Side-chain swaps in an antibody Fv against an HTH cro/C1-type domain-containing protein

The starting design is an antibody Fv, a pair of heavy and light variable domains, set against helices and loops of its target, an HTH cro/C1-type domain-containing protein. All structures and binding outcomes here are computed predictions, untested by experiment.

Target sequence: MKNNIHEQRKQMKLSQAELADLTQVTRQTINAIENNKYDPSLDLAFSIAHILKTPIEKLFIWEEPQND

Starting design: VH: QVQLVQSGAEVKKPGASVKVSCKASGYTFTDYSMNWVRQAPRQGLEWMGMIQPKDGYTRYAQKFKDRVTMTRDTSTSTVYMELSSLRSEDTAVYYCAREEYITEDWQTMIYWGQGTLVTVSS VL: DIVMTQTPLSLSVTPGQPASISCRSSESLYEPGYGNDLYWYLHKPGQPPQLLIYLASNRASGVPDRFSGSGSGTDFTLKISRVEAEDVGVYYCMQDLKVPFTFGGGTKVEIK

Co-folded model of the target and the binder:
């Protein structure tokens, strides 16, 4: 899922490790979410949005699946 | 046009405090982070910390965490950096530096104030 | 803290000749998917610092194409293809991967 986590945490000067600690996951989990390799649970998505002071709908961008 | 105008030079004694101001104009003050960077004589640049004016969120370098306070006044579009328990090694030019987008997602320090010389001497 | 090491400490360059400045970090500055969080600043006498290069290799707006940045991970280079009198000053690399943001010790460039 496309997201703005990297931009928003850099604006707050938070490293991936610091965001992971604040949201009680591993740094590897945060990296995977940022790079679109892992979709967070709803609870984790709201936790990230809360820490980053960003509305969840601005933080995560859902793109309608395209049929090829 | 973006302008950052800092308060004038100060001379302080060891153990005192200094509060340097940085008045911003030419943009929406609350939209951009402000950094403080200093340079001691014959030394390099040293990042001290940052403040987000919209809510006052701060991050400080660990070296300064117990002595520095960064605040802002949104009614005057001004950021302040206060450094306490001054030592002779705090003699430096202090800069405020506003971030600006360099890509859609990335900001770095682009607009700098003129600098404020703080001299700490006995 | 990430330590940034610049070499040389100073350069004396004949006008029109190339210059090269090295910056090494104590940790990798690479963020997968985003690039290298490395910047080059020029601090001219009597002026505030000026951004030259962002994200290791991109010239900032208004910076002449004689300036180029390269490198990745822990080793980075700033090159000036033909040094001019206006290029005099102290060059700093800087990282913003982790707080505290840290600068290299600086490289003074002079015209001889």
């Amino acid at each position: 899922m496309k997201n703005n986590i990297h931009e928003q945490r850099k604006q707050m000067k938070l490293s991936q490790a610091e965001l992971a600690d604040l949201t009680q996951v591993t740094r590897q989990t945060i990296n995977a979410i940022e790079n679109n390799k892992y979709d967070p649970s709803l609870d984790l998505a709201f936790s990230i949005a809360h820490i980053l002071k960003t509305p969840i709908e601005k933080l995560f961008i859902w793109e309608e699946p395209q049929n090829d | 046009q973006v302008q950052l105008v800092q308060s004038g030079a100060e001379v302080k004694k060891p153990g005192a405090s200094v509060k340097v101001s940085c008045k911003a104009s030419g943009y929406t003050f609350t939209d951009y982070s402000m950094n403080w960077v200093r340079q001691a004589p014959r030394q390099g640049l040293e990042w001290m910390g940052m403040i987000q004016p919209k809510d006052g969120y701060t991050r400080y370098a660990q070296k300064f965490k117990d002595r520095v306070t960064m605040t802002r006044d949104t009614s005057t579009s001004t950021v302040y950096m206060e450094l306490s328990s001054l030592r002779s090694e705090d003699t430096a030019v202090y800069y405020c530096a506003r971030e600006e987008y360099i890509t859609e997602d990335w900001q770095t320090m682009i607009y700098w104030g003129q600098g404020t010389l703080v001299t700490v001497s006995s | 803290d990430i330590v940034m090491t610049q070499t040389p400490l100073s350069l004396s360059v004949t006008p029109g000749q190339p210059a090269s400045i090295s910056c090494r970090s104590s940790e990798s500055l690479y963020e997968p998917g985003y690039g290298n969080d490395l910047y080059w600043y020029l601090h001219k006498p009597g002026q505030p610092p000026q951004l030259l290069i962002y994200l290791a290799s991109n010239r900032a707006s208004g910076v002449p194409d004689r300036f180029s940045g390269s490198g990745s991970g822990t080793d980075f280079t700033l090159k000036i293809s033909r040094v001019e009198a206006e290029d005099v000053g102290v060059y700093y690399c800087m990282q913003d991967l982790k707080v505290p943001f840290t600068f290299g010790g600086g490289t003074k460039v002079e015209i001889k």

Numbering runs sequentially along each chain, without an antibody scheme. Target K10 forms salt bridges with light E31, D37 and D96, while target K13 pairs with heavy E99 and lies against heavy M50, light V99 and light F101. Heavy Q52, Y57 and R59 hydrogen-bond to the target backbone from Q11 to K13, and heavy W106 and light Y34 rest against target H6.

Is D to G at heavy position 105 a swap that gains predicted affinity? This CDR-H3 aspartate lies against target E7.

Result: No, predicted affinity is about the same, and the starting design remains the running best. The glycine backbone hydrogen-bonds to target H6, while light E31 loses its salt bridge with target K10. Gain and loss may cancel.

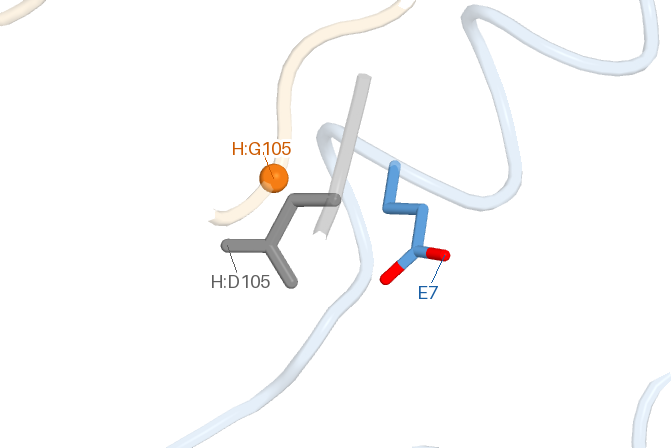
D to G at heavy position 105, with the old side chain gray, the new residue orange and target E7 blue. In every panel, a dashed line is a polar contact in that particular model; a bond that most other predictions lack is treated as absent in the text.

Could W to Y at heavy position 106 weaken the modelled interaction? The tryptophan, in CDR-H3, rests against target H6 and K10.

Result: Unlikely; it is predicted to strengthen it, and this candidate becomes the running best. Tyrosine meets the same residues, so the contacts alone do not explain the gain. Perhaps its smaller ring fits more comfortably beside the histidine and lysine.

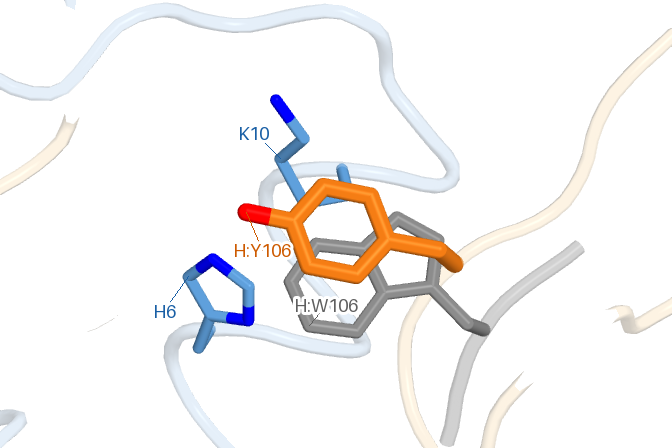
W to Y at heavy position 106, with target H6 and K10.

Does the candidate with Y to V at light position 34 gain or lose predicted affinity? In the running best, this CDR-L1 tyrosine leans on target H6 and hydrogen-bonds to target E34.

Result: It loses a great deal of predicted affinity and is dropped. The variant cannot be placed reliably on the target, so its contacts are unknown. A short, branched valine probably cannot cover the surface that the ring did.

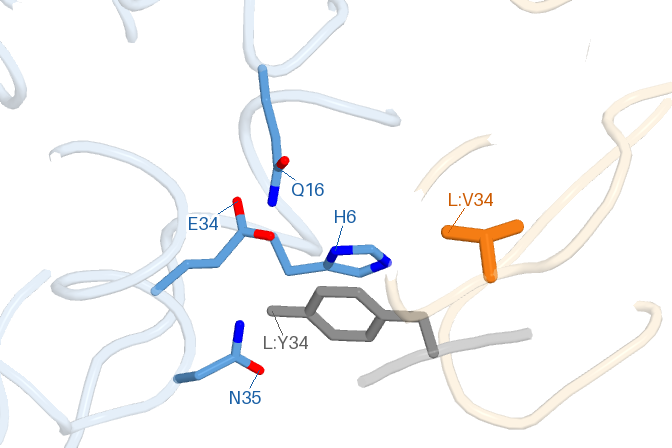
Y to V at light position 34, with target H6, Q16, E34 and N35.

How does D to Q at heavy position 55 affect predicted recognition of the target? The aspartate, in CDR-H2, forms a salt bridge with target K53.

Result: Recognition is predicted to suffer, so the aspartate stays. Glutamine only grazes K53. It is polar but uncharged, which suggests that the attraction between opposite charges is what counts here.

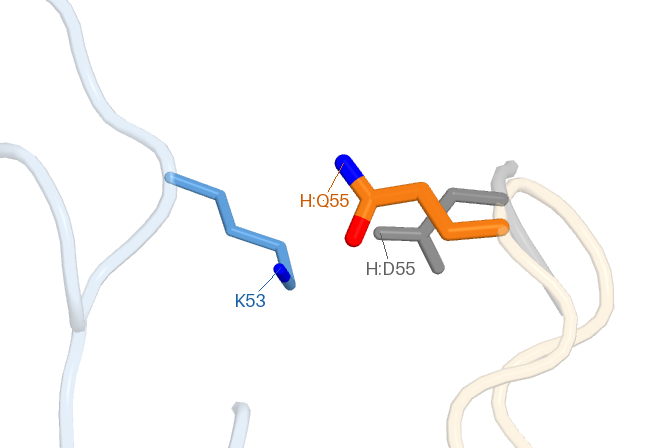
D to Q at heavy position 55, with target K53.

Do D to G at heavy position 105 and Q to F at heavy position 107 together raise predicted affinity? The aspartate now hydrogen-bonds to target H6 and lies against both H6 and the like-charged E7. The glutamine just brushes target Q11.

Result: No, predicted affinity is essentially unchanged, and neither swap is kept. Phenylalanine settles against target E7 and Q11, but glycine makes only faint contact with H6, E7 and K10, and heavy Y101 loses its hydrogen bond to Q11. The new packing may merely offset what is lost.

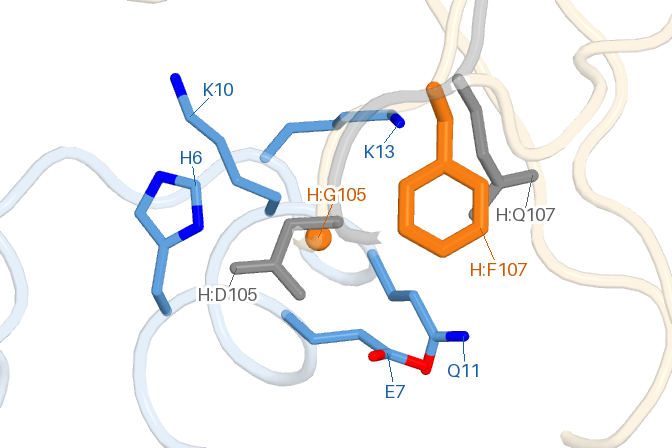
D to G at heavy position 105 and Q to F at heavy position 107, with target H6, E7, K10, Q11 and K13.

Could D to G at heavy position 105, made alone now that heavy Y106 is its neighbour, weaken the modelled interaction? The aspartate again starts against target H6 and E7, hydrogen-bonded to H6.

Result: Unlikely; the interaction is expected to stay similar, and the running best stands. Glycine skims H6 and E7, and heavy Y106 no longer rests on target K10. Removing an acid beside E7 may relieve enough repulsion to pay for the lost contacts.

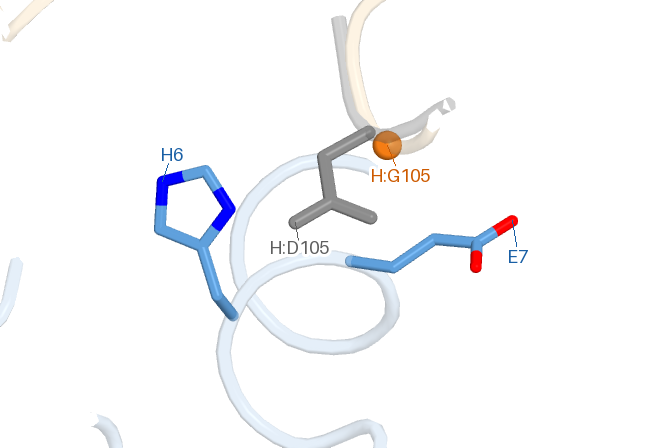
D to G at heavy position 105, with target H6 and E7.

Does M to I at heavy position 34 bring a gain or a loss in predicted affinity? This CDR-H1 methionine has no lasting contact with the target.

Result: Neither; predicted affinity holds level, and methionine stays. Isoleucine makes no consistent contact either, so exchanging one hydrophobic side chain for another probably leaves the interface undisturbed.

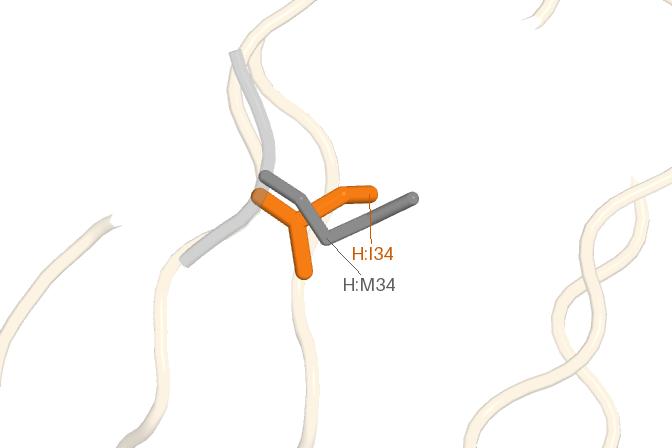
M to I at heavy position 34, with no target residue near enough to draw.

What does L to F at light position 97 do to predicted recognition? The leucine, in CDR-L3, lightly brushes target K10 and S15.

Result: Predicted recognition improves, and this candidate becomes the running best. Phenylalanine only grazes S15, and light Y34 loses a hydrogen bond to target E34, so the contacts do not account for the gain. The larger ring might help support the surrounding loops.

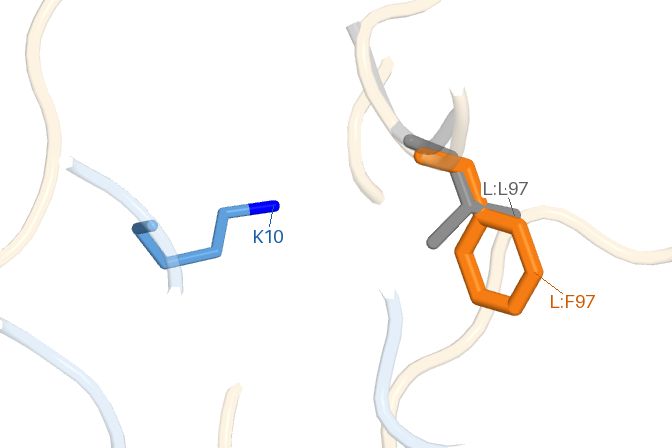
L to F at light position 97, with target K10.

Is predicted affinity raised by pairing S to N at heavy position 33 with Y to F at light position 34? The serine, in CDR-H1, scarcely reaches target Q11. The tyrosine lies against target H6, E34 and N35 and hydrogen-bonds to the backbone of E34.

Result: Yes, predicted affinity improves, and both swaps join the running best. The longer asparagine hydrogen-bonds to the backbone of Q11, while phenylalanine keeps the ring's packing without the hydroxyl. The new bond may help and the hydroxyl seems dispensable, but neither swap can be credited separately.

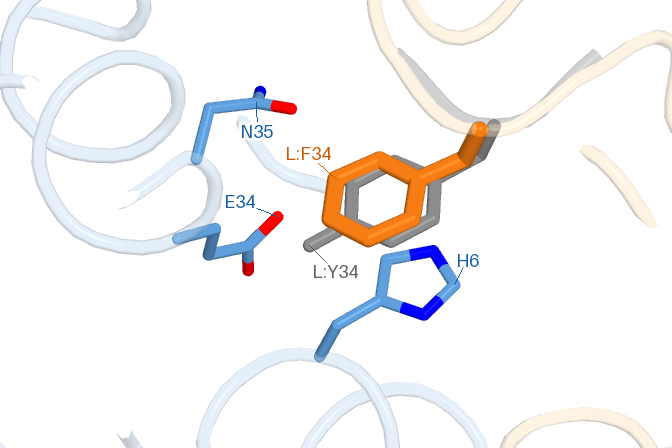
Y to F at light position 34, with target H6, E34 and N35.

Could E to L at heavy position 104 weaken the computed interaction? This CDR-H3 glutamate has only glancing contact with target E7.

Result: Unlikely; the computed interaction stays similar, and the swap is not kept. Leucine is just as marginal to E7. The position probably lies too far toward the edge for its charge to matter much.

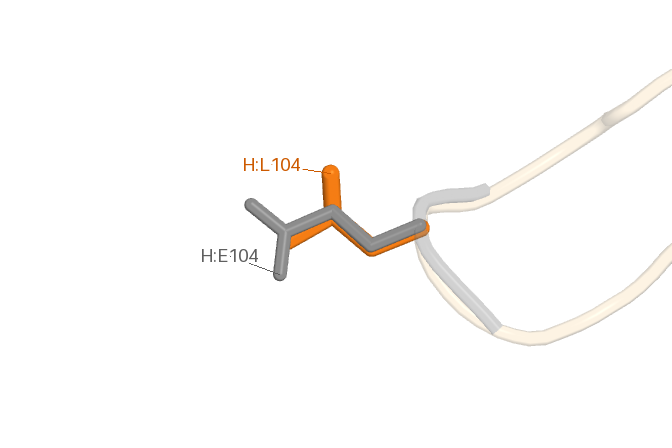
E to L at heavy position 104, with no target residue close enough to show.

Does the candidate with F to Q at light position 34 gain or lose predicted affinity? The phenylalanine covers target H6, E34 and N35.

Result: Predicted affinity falls sharply, so phenylalanine stays. Glutamine still lies against H6 and hydrogen-bonds to H6 and N35, but the packing against E34 and N35 goes, as does a hydrogen bond from light E31 to target H6. New polar bonds apparently cannot replace a broad ring here.

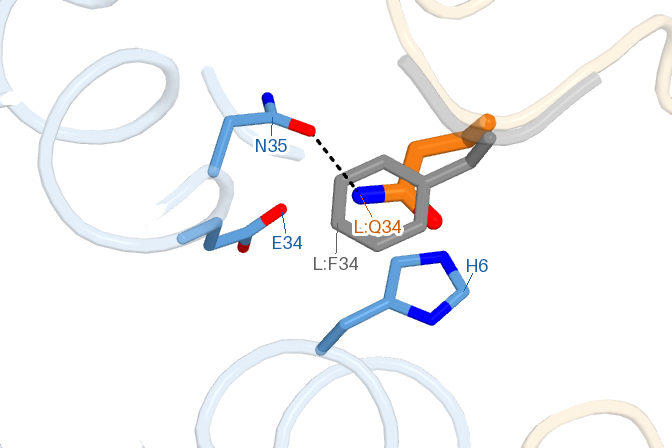
F to Q at light position 34, with target H6, E34 and N35.

How is predicted recognition affected by F to L at light position 34? The ring being replaced again sits against target H6, E34 and N35.

Result: Predicted recognition suffers, though less than with glutamine, and the swap is dropped. Leucine meets the same residues as the ring. Elsewhere, light D96 gains a salt bridge with target K10 and heavy D105 loses its packing against target H6. Taken with valine and glutamine, this suggests that the site prefers a flat aromatic face and that hydrophobicity alone falls short.

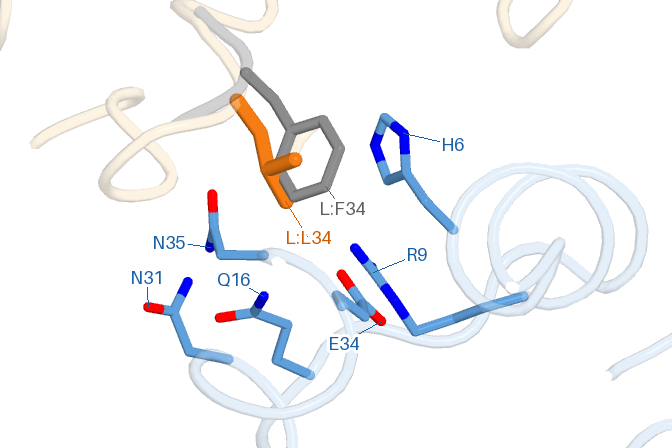
F to L at light position 34, with target H6, R9, Q16, N31, E34 and N35.

Do Q to M at heavy position 52 and D to G at heavy position 105 together improve predicted affinity? The glutamine, in CDR-H2, hydrogen-bonds to the backbone of target Q11. The aspartate bonds to target H6 and lies against H6 and E7.

Result: No, they greatly reduce predicted affinity, and neither is carried forward. Methionine rests against target M12, glycine hardly reaches H6 and E7, and light D96 gains a salt bridge with target K10. Giving up hydrogen bonds in separate loops at once may be more than the interface can absorb.

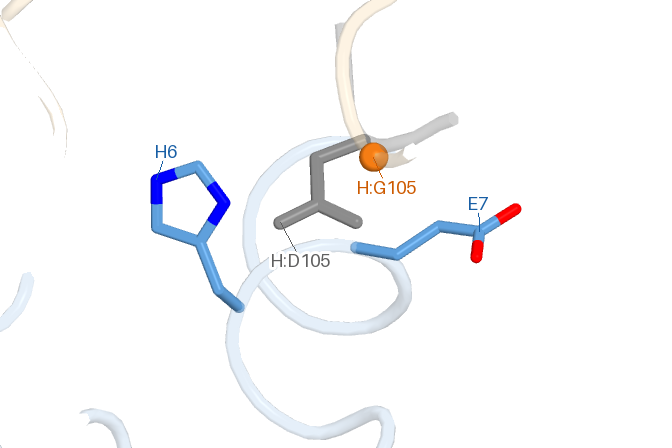
D to G at heavy position 105, with target H6 and E7.

Could Q to M at heavy position 52 weaken the modelled interaction on its own? The glutamine's contact is again its hydrogen bond to the backbone of target Q11.

Result: Unlikely; predicted binding stays similar, and the running best is unchanged. Methionine's packing against target M12 may compensate for the lost bond. The previous loss therefore seems to come from the combination, although glycine at heavy position 105 has been tried alone only in earlier designs.

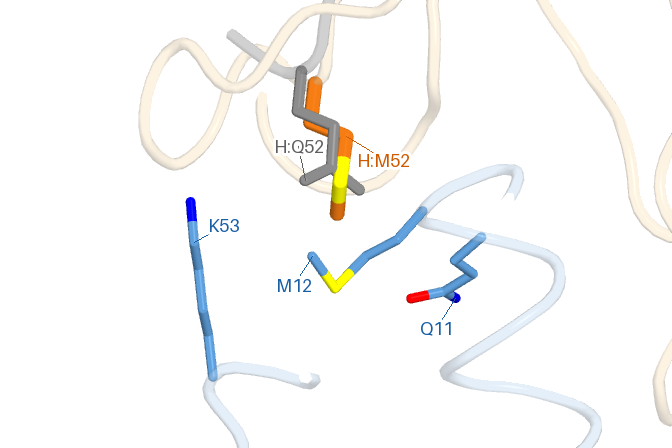
Q to M at heavy position 52, with target Q11, M12 and K53.

Does a candidate combining D to G at heavy position 105 with D to A at light position 96 gain or lose predicted affinity? The heavy aspartate bonds to target H6 and sits beside E7. The light aspartate, in CDR-L3, hydrogen-bonds through its backbone to target K10.

Result: It loses heavily in predicted affinity and is set aside. No dependable placement emerges, so there are no new contacts to read. Light D96 forms a salt bridge with K10 in several other designs, making its lost charge a plausible cause, but the alanine swap is never tested alone.

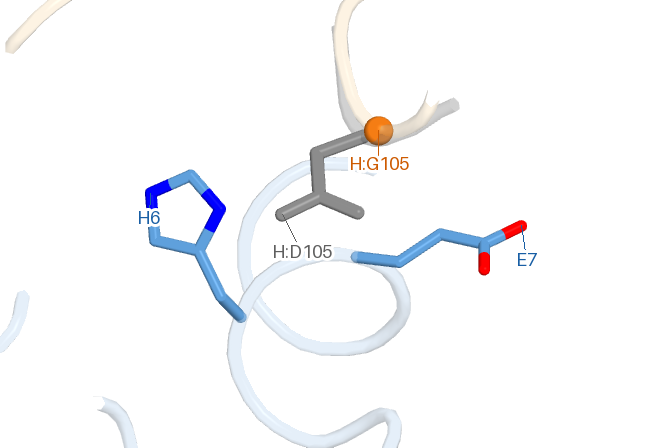
D to G at heavy position 105, with the variant laid onto the earlier design's pose beside target H6 and E7.

The best design overall carries S to N at heavy position 33, W to Y at heavy position 106, Y to F at light position 34 and L to F at light position 97. It is predicted to bind far better than the starting design, and its interface is modelled with confidence.

Final design: VH: QVQLVQSGAEVKKPGASVKVSCKASGYTFTDYNMNWVRQAPRQGLEWMGMIQPKDGYTRYAQKFKDRVTMTRDTSTSTVYMELSSLRSEDTAVYYCAREEYITEDYQTMIYWGQGTLVTVSS VL: DIVMTQTPLSLSVTPGQPASISCRSSESLYEPGFGNDLYWYLHKPGQPPQLLIYLASNRASGVPDRFSGSGSGTDFTLKISRVEAEDVGVYYCMQDFKVPFTFGGGTKVEIK

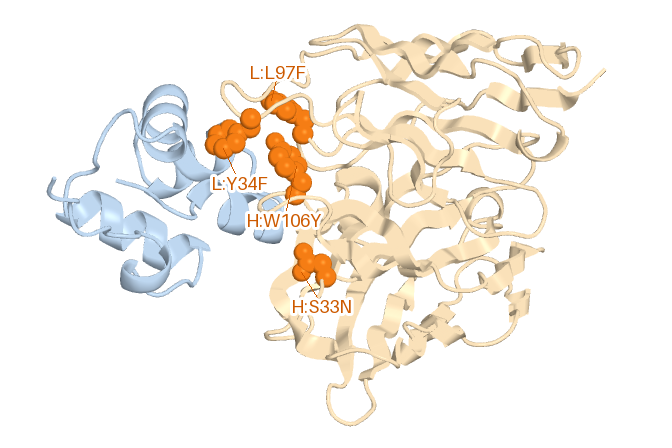
The whole final complex, with the target pale blue, the binder pale orange and the side chains that differ from the start as orange spheres.

The predictions favor a binder that meets this target's lysines with acids: light E31 and D37 at K10 with light D96 nearby, heavy E99 at K13, and heavy D55 at K53. The favored design also flanks K13 with nonpolar heavy M50, light V99 and light F101, and hydrogen-bonds to the target backbone from Q11 to K13 through heavy N33, Q52, Y57 and R59. Around target H6, the predictions favor aromatic rings, with tyrosine over tryptophan at heavy position 106 and phenylalanine at light position 34. They also favor phenylalanine at light position 97, despite its scant contact.

They argue against valine, leucine or glutamine at light position 34 and against trading the charge of heavy D55 for glutamine. Glycine at heavy position 105 brings no predicted gain alone, and is best avoided alongside methionine at heavy position 52 or alanine at light position 96.